The binder covers a mixed surface on its target, the small ribosomal subunit protein uS8c of seed plants: a helix bearing acidic and basic side chains, together with neighboring strands and loops. The binder is a nanobody of 125 residues, whose binding loops are called CDR1, CDR2 and CDR3. All structures and effects on binding here are computed estimates, untested by experiment.

Target sequence: MRGMRILNNALSKIVNAERRGTATTQLHPVSNVMADFLGVMKKRGYIKDFEVVDMHRVGKITVQLAGRLKDCRSLTYRQSIKAKDIQEFKQRKLPTQQWGYIVVRTPEGIVDHEEAIKLNIGGQILGYFY

Starting binder sequence: EVQLLESGGGLVQPGGSLRLSCAASGRPLIDIDTGWFRQAPGKGREFVATIYRYATTTYYGDSVKGRFTISRDNSKNTAYLQMNSLRAEDTAVYYCAARPYFTDNYDDPSLYRYWGQGTQVTVSS

The two are predicted to dock like this:
């Protein structure tokens, strides 16, 4: 899907910029899902900040990097997951048991797995970062 | 579930100022987009302002741009609408609204899930 291609490309650009040690990177084109994914990453301190510019046009996002991110990816298969099953999925997908987050699209917004468990809601897995 | 409670409305003369408050409970405002809409009698809801949940992006309706400012105090979980240079046409019930998803359609009231009860602002000589 084109929207998931946009998200995949943005996340790859972020990882590449992090590996280079670059302080900022620009993402273009942008999507609503991308902005929400970045919001979760900022909430957890994996990026310093991001700014969305000219959303009524093509739009762009400038991301300020924190030097902490190892990897972030989107998952394109439409896997629904219950809140109770998220912890096991995290253990299978992430390389560490202590770090990293699963990003979930829920009726209450795009959140990380810790928030989904706290709200006791499931949803569609969008991706992860660590 | 998010609950929103507006306050700060009242009667003010043209050219005056008011600050509206929107106290939220149920979720932190930093995790959701917050906006203000208004409705004058016999008219539909008009977009006033929105603040993106990360505080670096704000949007304003054309009729209020330059006069109104939206802000958020995360420690009080409260959003604000500072209204300056008020005009008679600003008279309306002002609603605080919130949504759990980002969208570039920041001015569409159908995309806001949570609504307050509204506060009356009257601008009159």
């Amino acid at each position: 899907m084109r929207g998931m291609r946009i998200l995949n490309n943005a996340l790859s650009k972020i990882v590449n910029a992090e590996r280079r040690g670059t302080a900022t990177t620009q993402l273009h084109p942008v999507s609503n899902v991308m902005a929400d994914f970045l919001g979760v990453m900022k909430k957890r301190g994996y990026i310093k900040d991001f700014e969305v510019v000219d959303m009524h046009r093509v739009g762009k996002i400038t991301v300020q990097l924190a030097g902490r991110l190892k990897d972030c990816r989107s998952l394109t298969y439409r896997q629904s997951i219950k809140a109770k099953d998220i912890q096991e999925f995290k253990q299978r997908k992430l390389p560490t048991q202590q770090w990293g987050y699963i990003v979930v699209r829920t009726p209450e917004g795009i959140v990380d797995h810790e928030e989904a468990i706290k709200l006791n809601i499931g949803g569609q897995i969008l991706g992860y970062f660590y | 579930e998010v609950q929103l409670l507006e306050s700060g409305g009242g009667l003010v003369q043209p050219g005056g100022s008011l600050r509206l408050s929107c106290a939220a409970s149920g979720r932190p405002l930093i995790d959701i987009d917050t906006g203000w809409f208004r409705q004058a009698p016999g008219k539909g809801r008009e977009f006033v302002a929105t603040i993106y949940r990360y505080a670096t992006t704000t949007y304003y309706g054309d009729s209020v741009k330059g006069r109104f400012t939206i802000s958020r105090d995360n420690s009080k979980n409260t959003a604000y609408l500072q209204m300056n240079s008020l005009r008679a046409e600003d008279t309306a019930v002002y609603y605080c609204a919130a949504r759990p998803y980002f969208t570039d359609n920041y001015d569409d009231p159908s995309l806001y899930r949570y609504w307050g009860q509204g506060t009356q602002v009257t601008v009159s000589s």

Numbering runs sequentially along each chain, not by an antibody scheme. Residues belong to the binder unless identified as the target's. Each step is compared with the running best, initially the starting design.

Good or bad for binding: methionine in place of Phe102 and lysine in place of Tyr106? Bad, by prediction. In CDR3, Phe102 rests against the target's Asn32, Ala35 and Met55 and makes a backbone hydrogen bond to target Asp36, while Tyr106 only grazes target His56. The variant cannot be placed reliably on the target, so its contacts are unknown. Flexible methionine may be a poor substitute for a flat ring, though the lysine could also be responsible. Neither edit is kept.

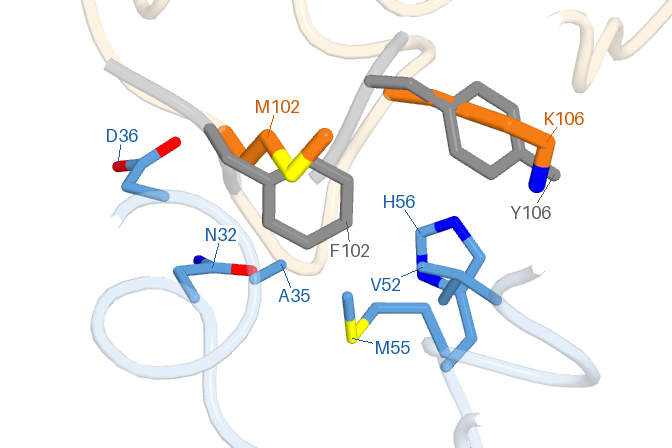
Methionine in place of Phe102 and lysine in place of Tyr106, with old side chains gray, new ones orange and target residues, including Asn32, Ala35, Met55 and His56, blue. Only one of the repeated predictions is pictured each time, with dashes for its possible hydrogen bonds; a bond that most other predictions lack is treated as absent in the text.

True or false: phenylalanine in place of Tyr52 and tryptophan in place of Tyr106 would boost affinity? False; predicted affinity stays about level. Position 52, in CDR2, makes no lasting contact with either ring. Position 106 trades a glancing touch on target His56 for one on target Asp54, and Tyr54 gains contact with target Lys43. The larger ring apparently finds little extra surface to cover. The starting design remains the running best.

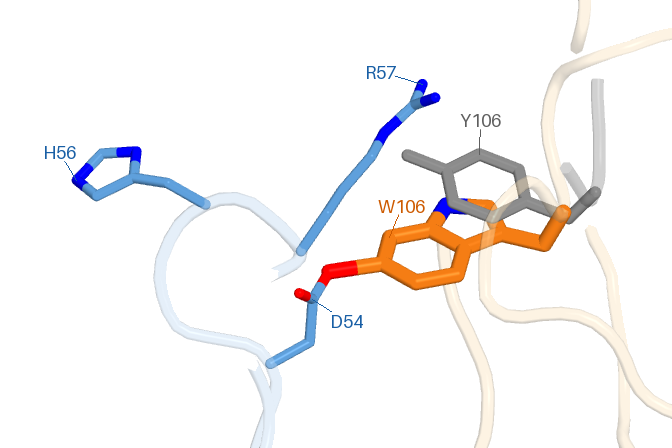
Tryptophan in place of Tyr106, with the target's Asp54, His56 and Arg57.

Imagine the running best with glutamate in place of Tyr54 and tryptophan in place of Tyr114. How would its affinity compare? It is predicted to be lower. Tyr54, in CDR2, lies against the target's Gly39 and Phe50 and makes a backbone hydrogen bond to target Lys42. Tyr114, in CDR3, hydrogen-bonds to target Glu108. No dependable bound structure emerges for the variant. Glycine leaves an open patch on a helix, which a ring probably covers better than a carboxylate does, and tryptophan lacks tyrosine's hydroxyl. Both edits are dropped.

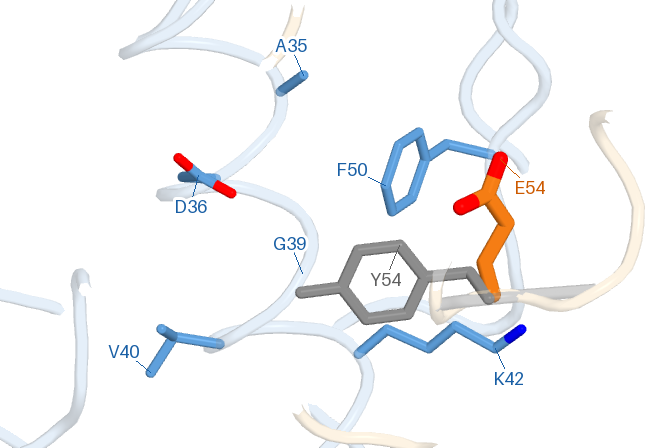
Glutamate in place of Tyr54, overlaid on the earlier design's pose, with the target's Gly39, Lys42 and Phe50.

Is a variant with lysine in place of Arg53 and valine in place of Ala55 expected to keep, gain or lose binding? It is expected to gain a great deal. In CDR2, lysine preserves arginine's salt bridge to target Asp36. Valine reaches target Phe50, whereas alanine has no steady partner, and Tyr54 picks up contact with target Lys43. A branched hydrocarbon against an aromatic ring is a plausible source of the gain, but lysine may contribute too. Both edits enter the running best.

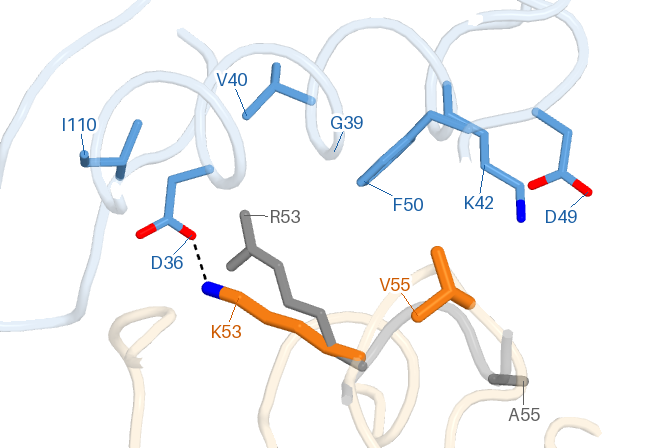
Lysine in place of Arg53 and valine in place of Ala55, with target residues including Asp36 and Phe50.

Does the binder bind better with glutamate in place of Arg27 and leucine in place of Phe102? No, the prediction is far worse. Arg27, in CDR1, hydrogen-bonds to the backbone of target Glu108, and Phe102 now sits against the target's Asn32, Ala35 and Val52. The variant's placement is too uncertain to give contacts. Glutamate would bring negative charge toward an acidic residue, and leucine, like methionine earlier, removes the ring at 102. Either could hurt, and neither is kept.

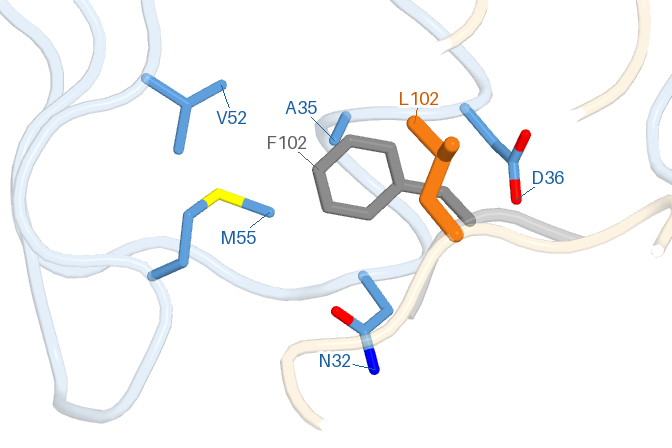
Leucine in place of Phe102, overlaid on the earlier design's pose, with the target's Asn32, Ala35 and Val52.

Good or bad for binding: serine in place of Pro100 and phenylalanine in place of Arg113? Very bad, as modeled. These CDR3 residues meet the same target loop. Pro100 leans on target Glu108, while Arg113 forms a salt bridge with that glutamate and a hydrogen bond to the backbone of target Pro107. The variant settles into no convincing arrangement. Phenylalanine cannot supply arginine's polar interactions, and serine may loosen a loop that proline stiffens. The running best is unchanged.

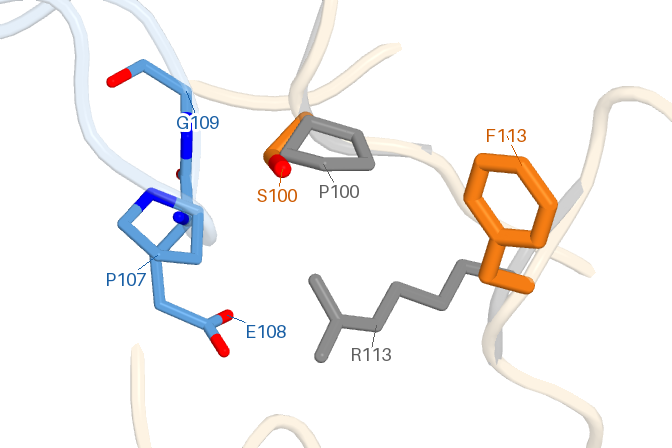
Serine in place of Pro100 and phenylalanine in place of Arg113, overlaid on the earlier design's pose, with the target's Pro107, Glu108 and Gly109.

True or false: phenylalanine in place of Tyr52 and asparagine in place of Asp104 would boost affinity? True, predicted affinity goes up. In the running best, Asp104 of CDR3 only brushes the target's Asn32 and His56. Asparagine makes a backbone hydrogen bond to target Asn32 and rests on target Met55, which Phe52 also reaches, unlike the tyrosine it replaces. Tyr106 gains a hydrogen bond to target His56, while Tyr54 loses contact with target Phe50. Since Phe52 brings no gain in its earlier pairing, removing the charge at 104 may be what helps, alone or together with it. Both edits are carried forward.

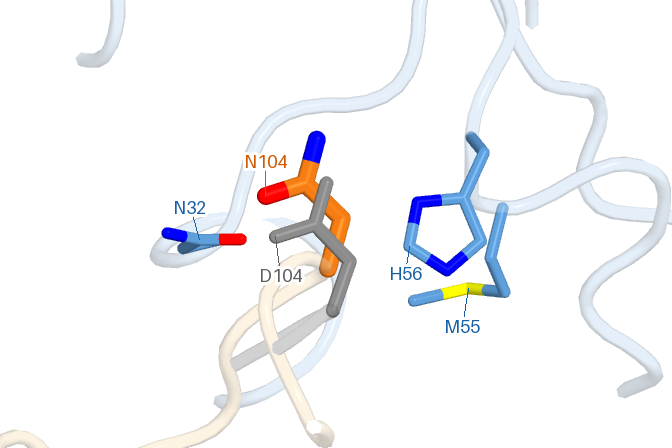
Asparagine in place of Asp104, with the target's Asn32, Met55 and His56.

Imagine the running best with arginine in place of Lys53 and aspartate in place of Asn104. How would its affinity compare? It is computed to be far lower. Lys53 pairs with target Asp36, and Asn104 meets the target's Asn32 and Met55, but the variant yields no trustworthy contacts to compare. Both edits restore starting residues, so Phe52 and Val55 appear insufficient to sustain the gains by themselves. Lys53 and Asn104 stay.

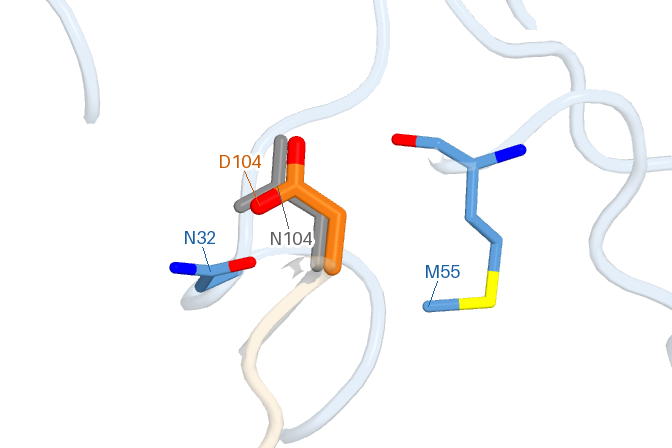
Aspartate in place of Asn104, with the target's Asn32 and Met55.

Should we expect tryptophan in place of Asp31 and serine in place of Tyr101 to keep, gain or lose binding? A large loss is expected. Asp31, in CDR1, forms a salt bridge with target Lys43 but lies near the like charge of target Glu115. Tryptophan instead lies against both and against target Val111. Tyr101, in CDR3, covers the target's Arg105, Gly109 and Ile110 and hydrogen-bonds to the backbone of target Thr106, whereas serine scarcely reaches the target's Asp36 and Gly109.

Elsewhere, Arg27 gains a salt bridge to target Glu108, Tyr54 trades contact with target Lys43 for a hydrogen bond to the backbone of target Ile110, and Tyr106 leaves target Met55. The new contacts seemingly cannot make up for the lost ring and the lost charge pair at 31. Both edits are discarded.

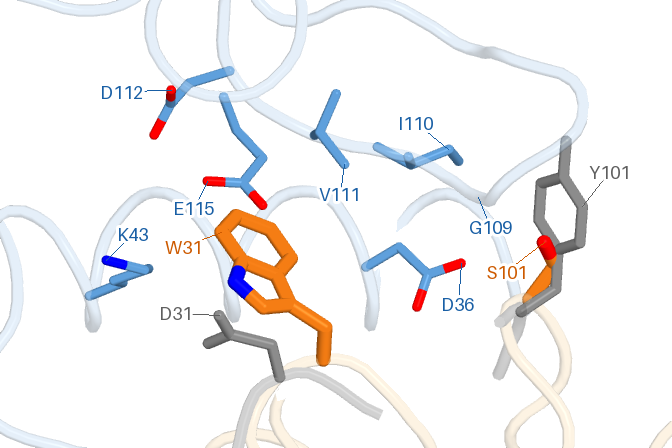
Tryptophan in place of Asp31 and serine in place of Tyr101, with the target's Lys43, Gly109, Ile110, Val111 and Glu115.

Does the binder bind better with arginine in place of Tyr59 and serine in place of Asn104? Yes, it is predicted to. In CDR2, position 59 gives up tyrosine's contact with target Met55, and the long arginine hydrogen-bonds to the backbone of target Val52. Serine stays against target Met55 without the hydrogen bond to target Asn32, which suggests that bond is dispensable and a small neutral residue suffices. The credit cannot be divided, and both edits join the running best.

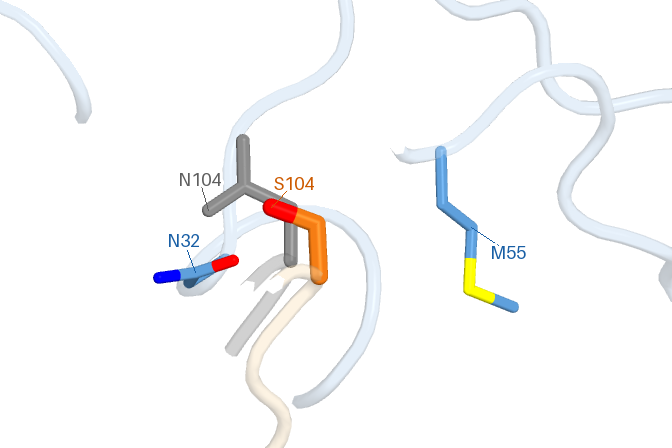
Serine in place of Asn104, with the target's Asn32 and Met55.

Good or bad for binding: glutamate in place of Asp31 and tyrosine in place of Phe52? Very bad, by prediction. Glutamate keeps both the salt bridge to target Lys43 and the closeness to target Glu115. The ring at 52 shifts from target Met55 to target Val52. These modest changes do not explain so large a drop. Neither edit is retained.

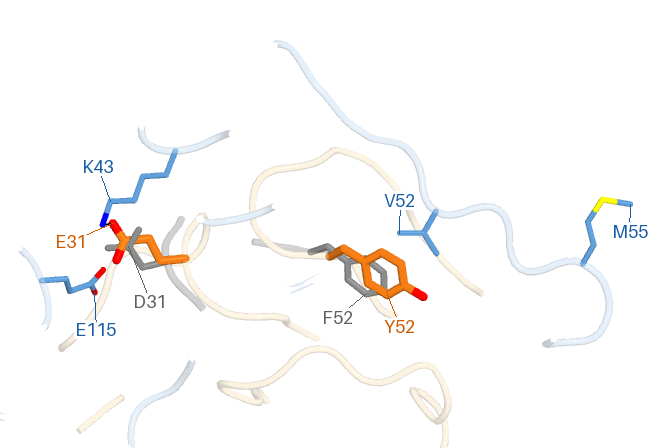
Glutamate in place of Asp31 and tyrosine in place of Phe52, with the target's Lys43, Val52, Met55 and Glu115.

True or false: phenylalanine in place of Thr103 and glutamine in place of Tyr114 would boost affinity? False; computed affinity falls steeply. Thr103, in CDR3, just skims target Asn32, and Tyr114 hydrogen-bonds to target Glu108. How the variant would sit is unresolved. A bulky ring at 103 might crowd the loop beside Phe102, and glutamine may not reach as far as tyrosine. The running best stands.

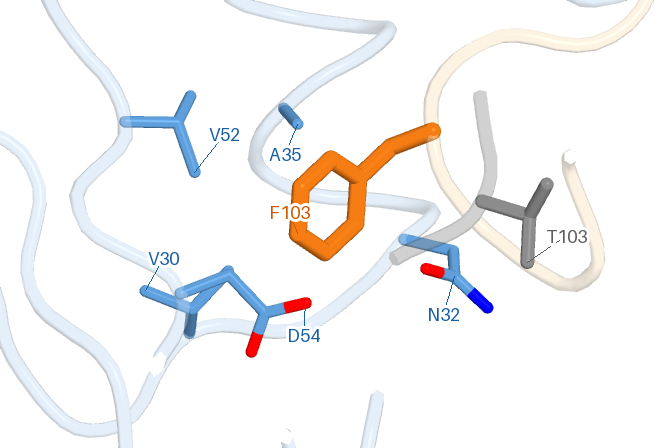
Phenylalanine in place of Thr103, with the target's Val30, Asn32, Ala35 and Val52.

Imagine the running best with proline in place of Lys53 and aspartate in place of Asn105. How would its affinity compare? The prediction is much lower. Lys53 bridges to target Asp36, while Asn105, in CDR3, has no consistent contact. The variant has no well-defined bound position. Proline removes the positive charge and constrains the CDR2 backbone, which makes it the likelier cause, though the aspartate is not tested alone. Both are set aside.

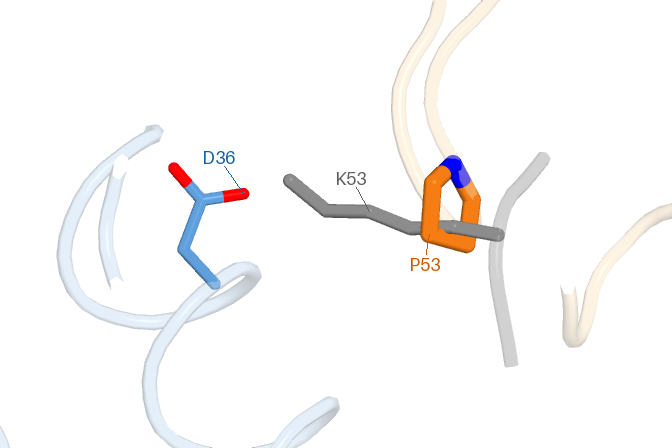
Proline in place of Lys53, with the target's Asp36.

Is a variant with tyrosine in place of Lys53 and glutamate in place of Thr103 likely to keep, gain or lose binding? It is predicted to lose heavily. Its own contacts cannot be read with confidence, but tyrosine cannot form lysine's salt bridge to target Asp36. Glutamate also adds negative charge where threonine lightly meets target Asn32, a helical turn from that aspartate. Both changes plausibly suit this acidic spot poorly, and neither is kept.

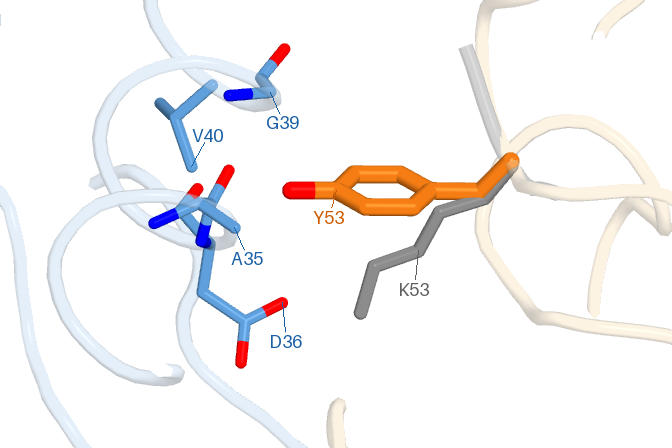
Tyrosine in place of Lys53, overlaid on the earlier design's pose, with the target's Ala35, Asp36, Gly39 and Val40.

Does the binder bind better with leucine in place of Phe52 and alanine in place of Val55? No, modeled binding is far worse. Leucine keeps the contact with target Met55 and adds target Val52, alanine still meets target Phe50, and Arg59 gains contact with target Met55. The contacts alone do not account for the loss, though smaller side chains may touch the same partners while filling the space less well. Phe52 and Val55 remain.

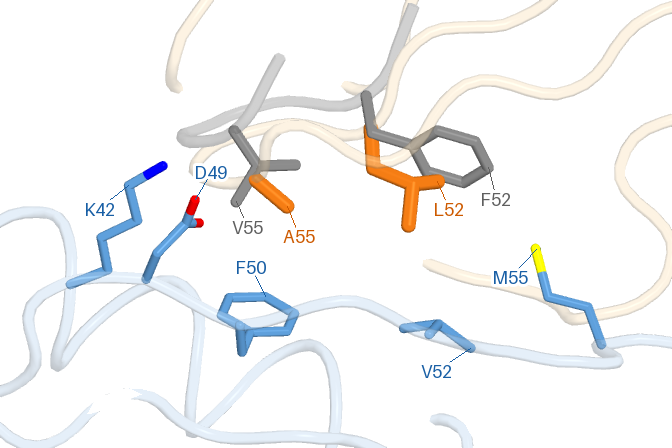
Leucine in place of Phe52 and alanine in place of Val55, with the target's Phe50, Val52 and Met55.

Good or bad for binding: glutamate in place of Tyr54 and leucine in place of Tyr106? Very bad, as computed. Tyr54 covers the target's Gly39 and Lys43 and makes a backbone hydrogen bond to target Lys42. Tyr106 now lies against the target's Met55 and His56, hydrogen-bonding to the histidine. As with the earlier glutamate at 54, no credible complex results, hinting that nearby target lysines do not make an acid a substitute for the ring. Leucine also lacks tyrosine's ring and hydroxyl. Neither edit is adopted.

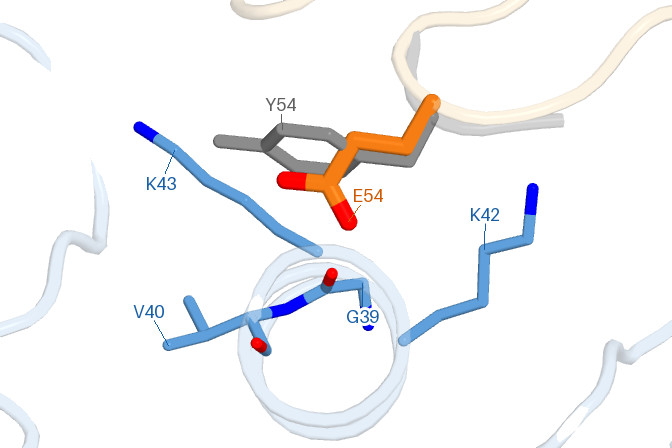
Glutamate in place of Tyr54, overlaid on the earlier design's pose, with the target's Gly39, Val40, Lys42 and Lys43.

The best design overall differs from the start by Phe52, Lys53, Val55, Arg59 and Ser104. It is predicted to bind far better than the starting design, with moderate confidence in its modeled interface.

Final binder sequence: EVQLLESGGGLVQPGGSLRLSCAASGRPLIDIDTGWFRQAPGKGREFVATIFKYVTTTRYGDSVKGRFTISRDNSKNTAYLQMNSLRAEDTAVYYCAARPYFTSNYDDPSLYRYWGQGTQVTVSS

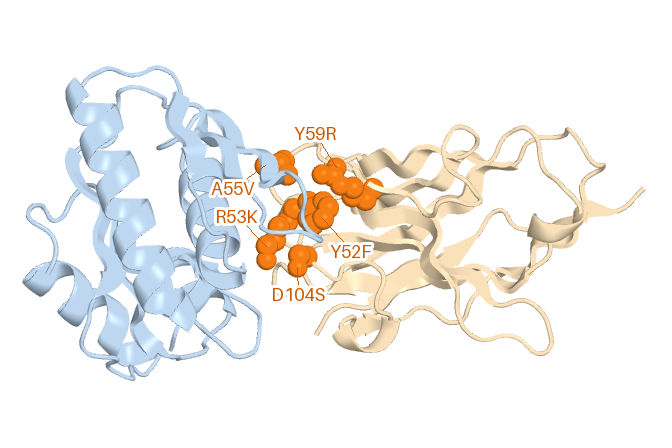
The whole final complex, with the target pale blue, the binder pale orange and the side chains that differ from the start as orange spheres.

Because the edits come in pairs, the preference at any one position is an inference. Along the target's helix, the predictions favor lysine at 53 facing target Asp36, tyrosine at 54 over target Gly39, phenylalanine at 102 against target Ala35, and aspartate at 31 beside target Lys43. On the adjoining hydrophobic surface, they favor valine at 55 on target Phe50 and arginine at 59 reaching the backbone of target Val52, with Phe52, Tyr106 and a small neutral residue at 104 gathered around target Met55. At the target loop containing Glu108, they favor keeping Pro100, the ring of Tyr101 and the hydrogen-bond donors Arg27, Arg113 and Tyr114.

The predictions disfavor trading interface rings for smaller or more flexible side chains, shrinking Val55, replacing Lys53, and putting acidic residues at 27, 54, 103 or 104.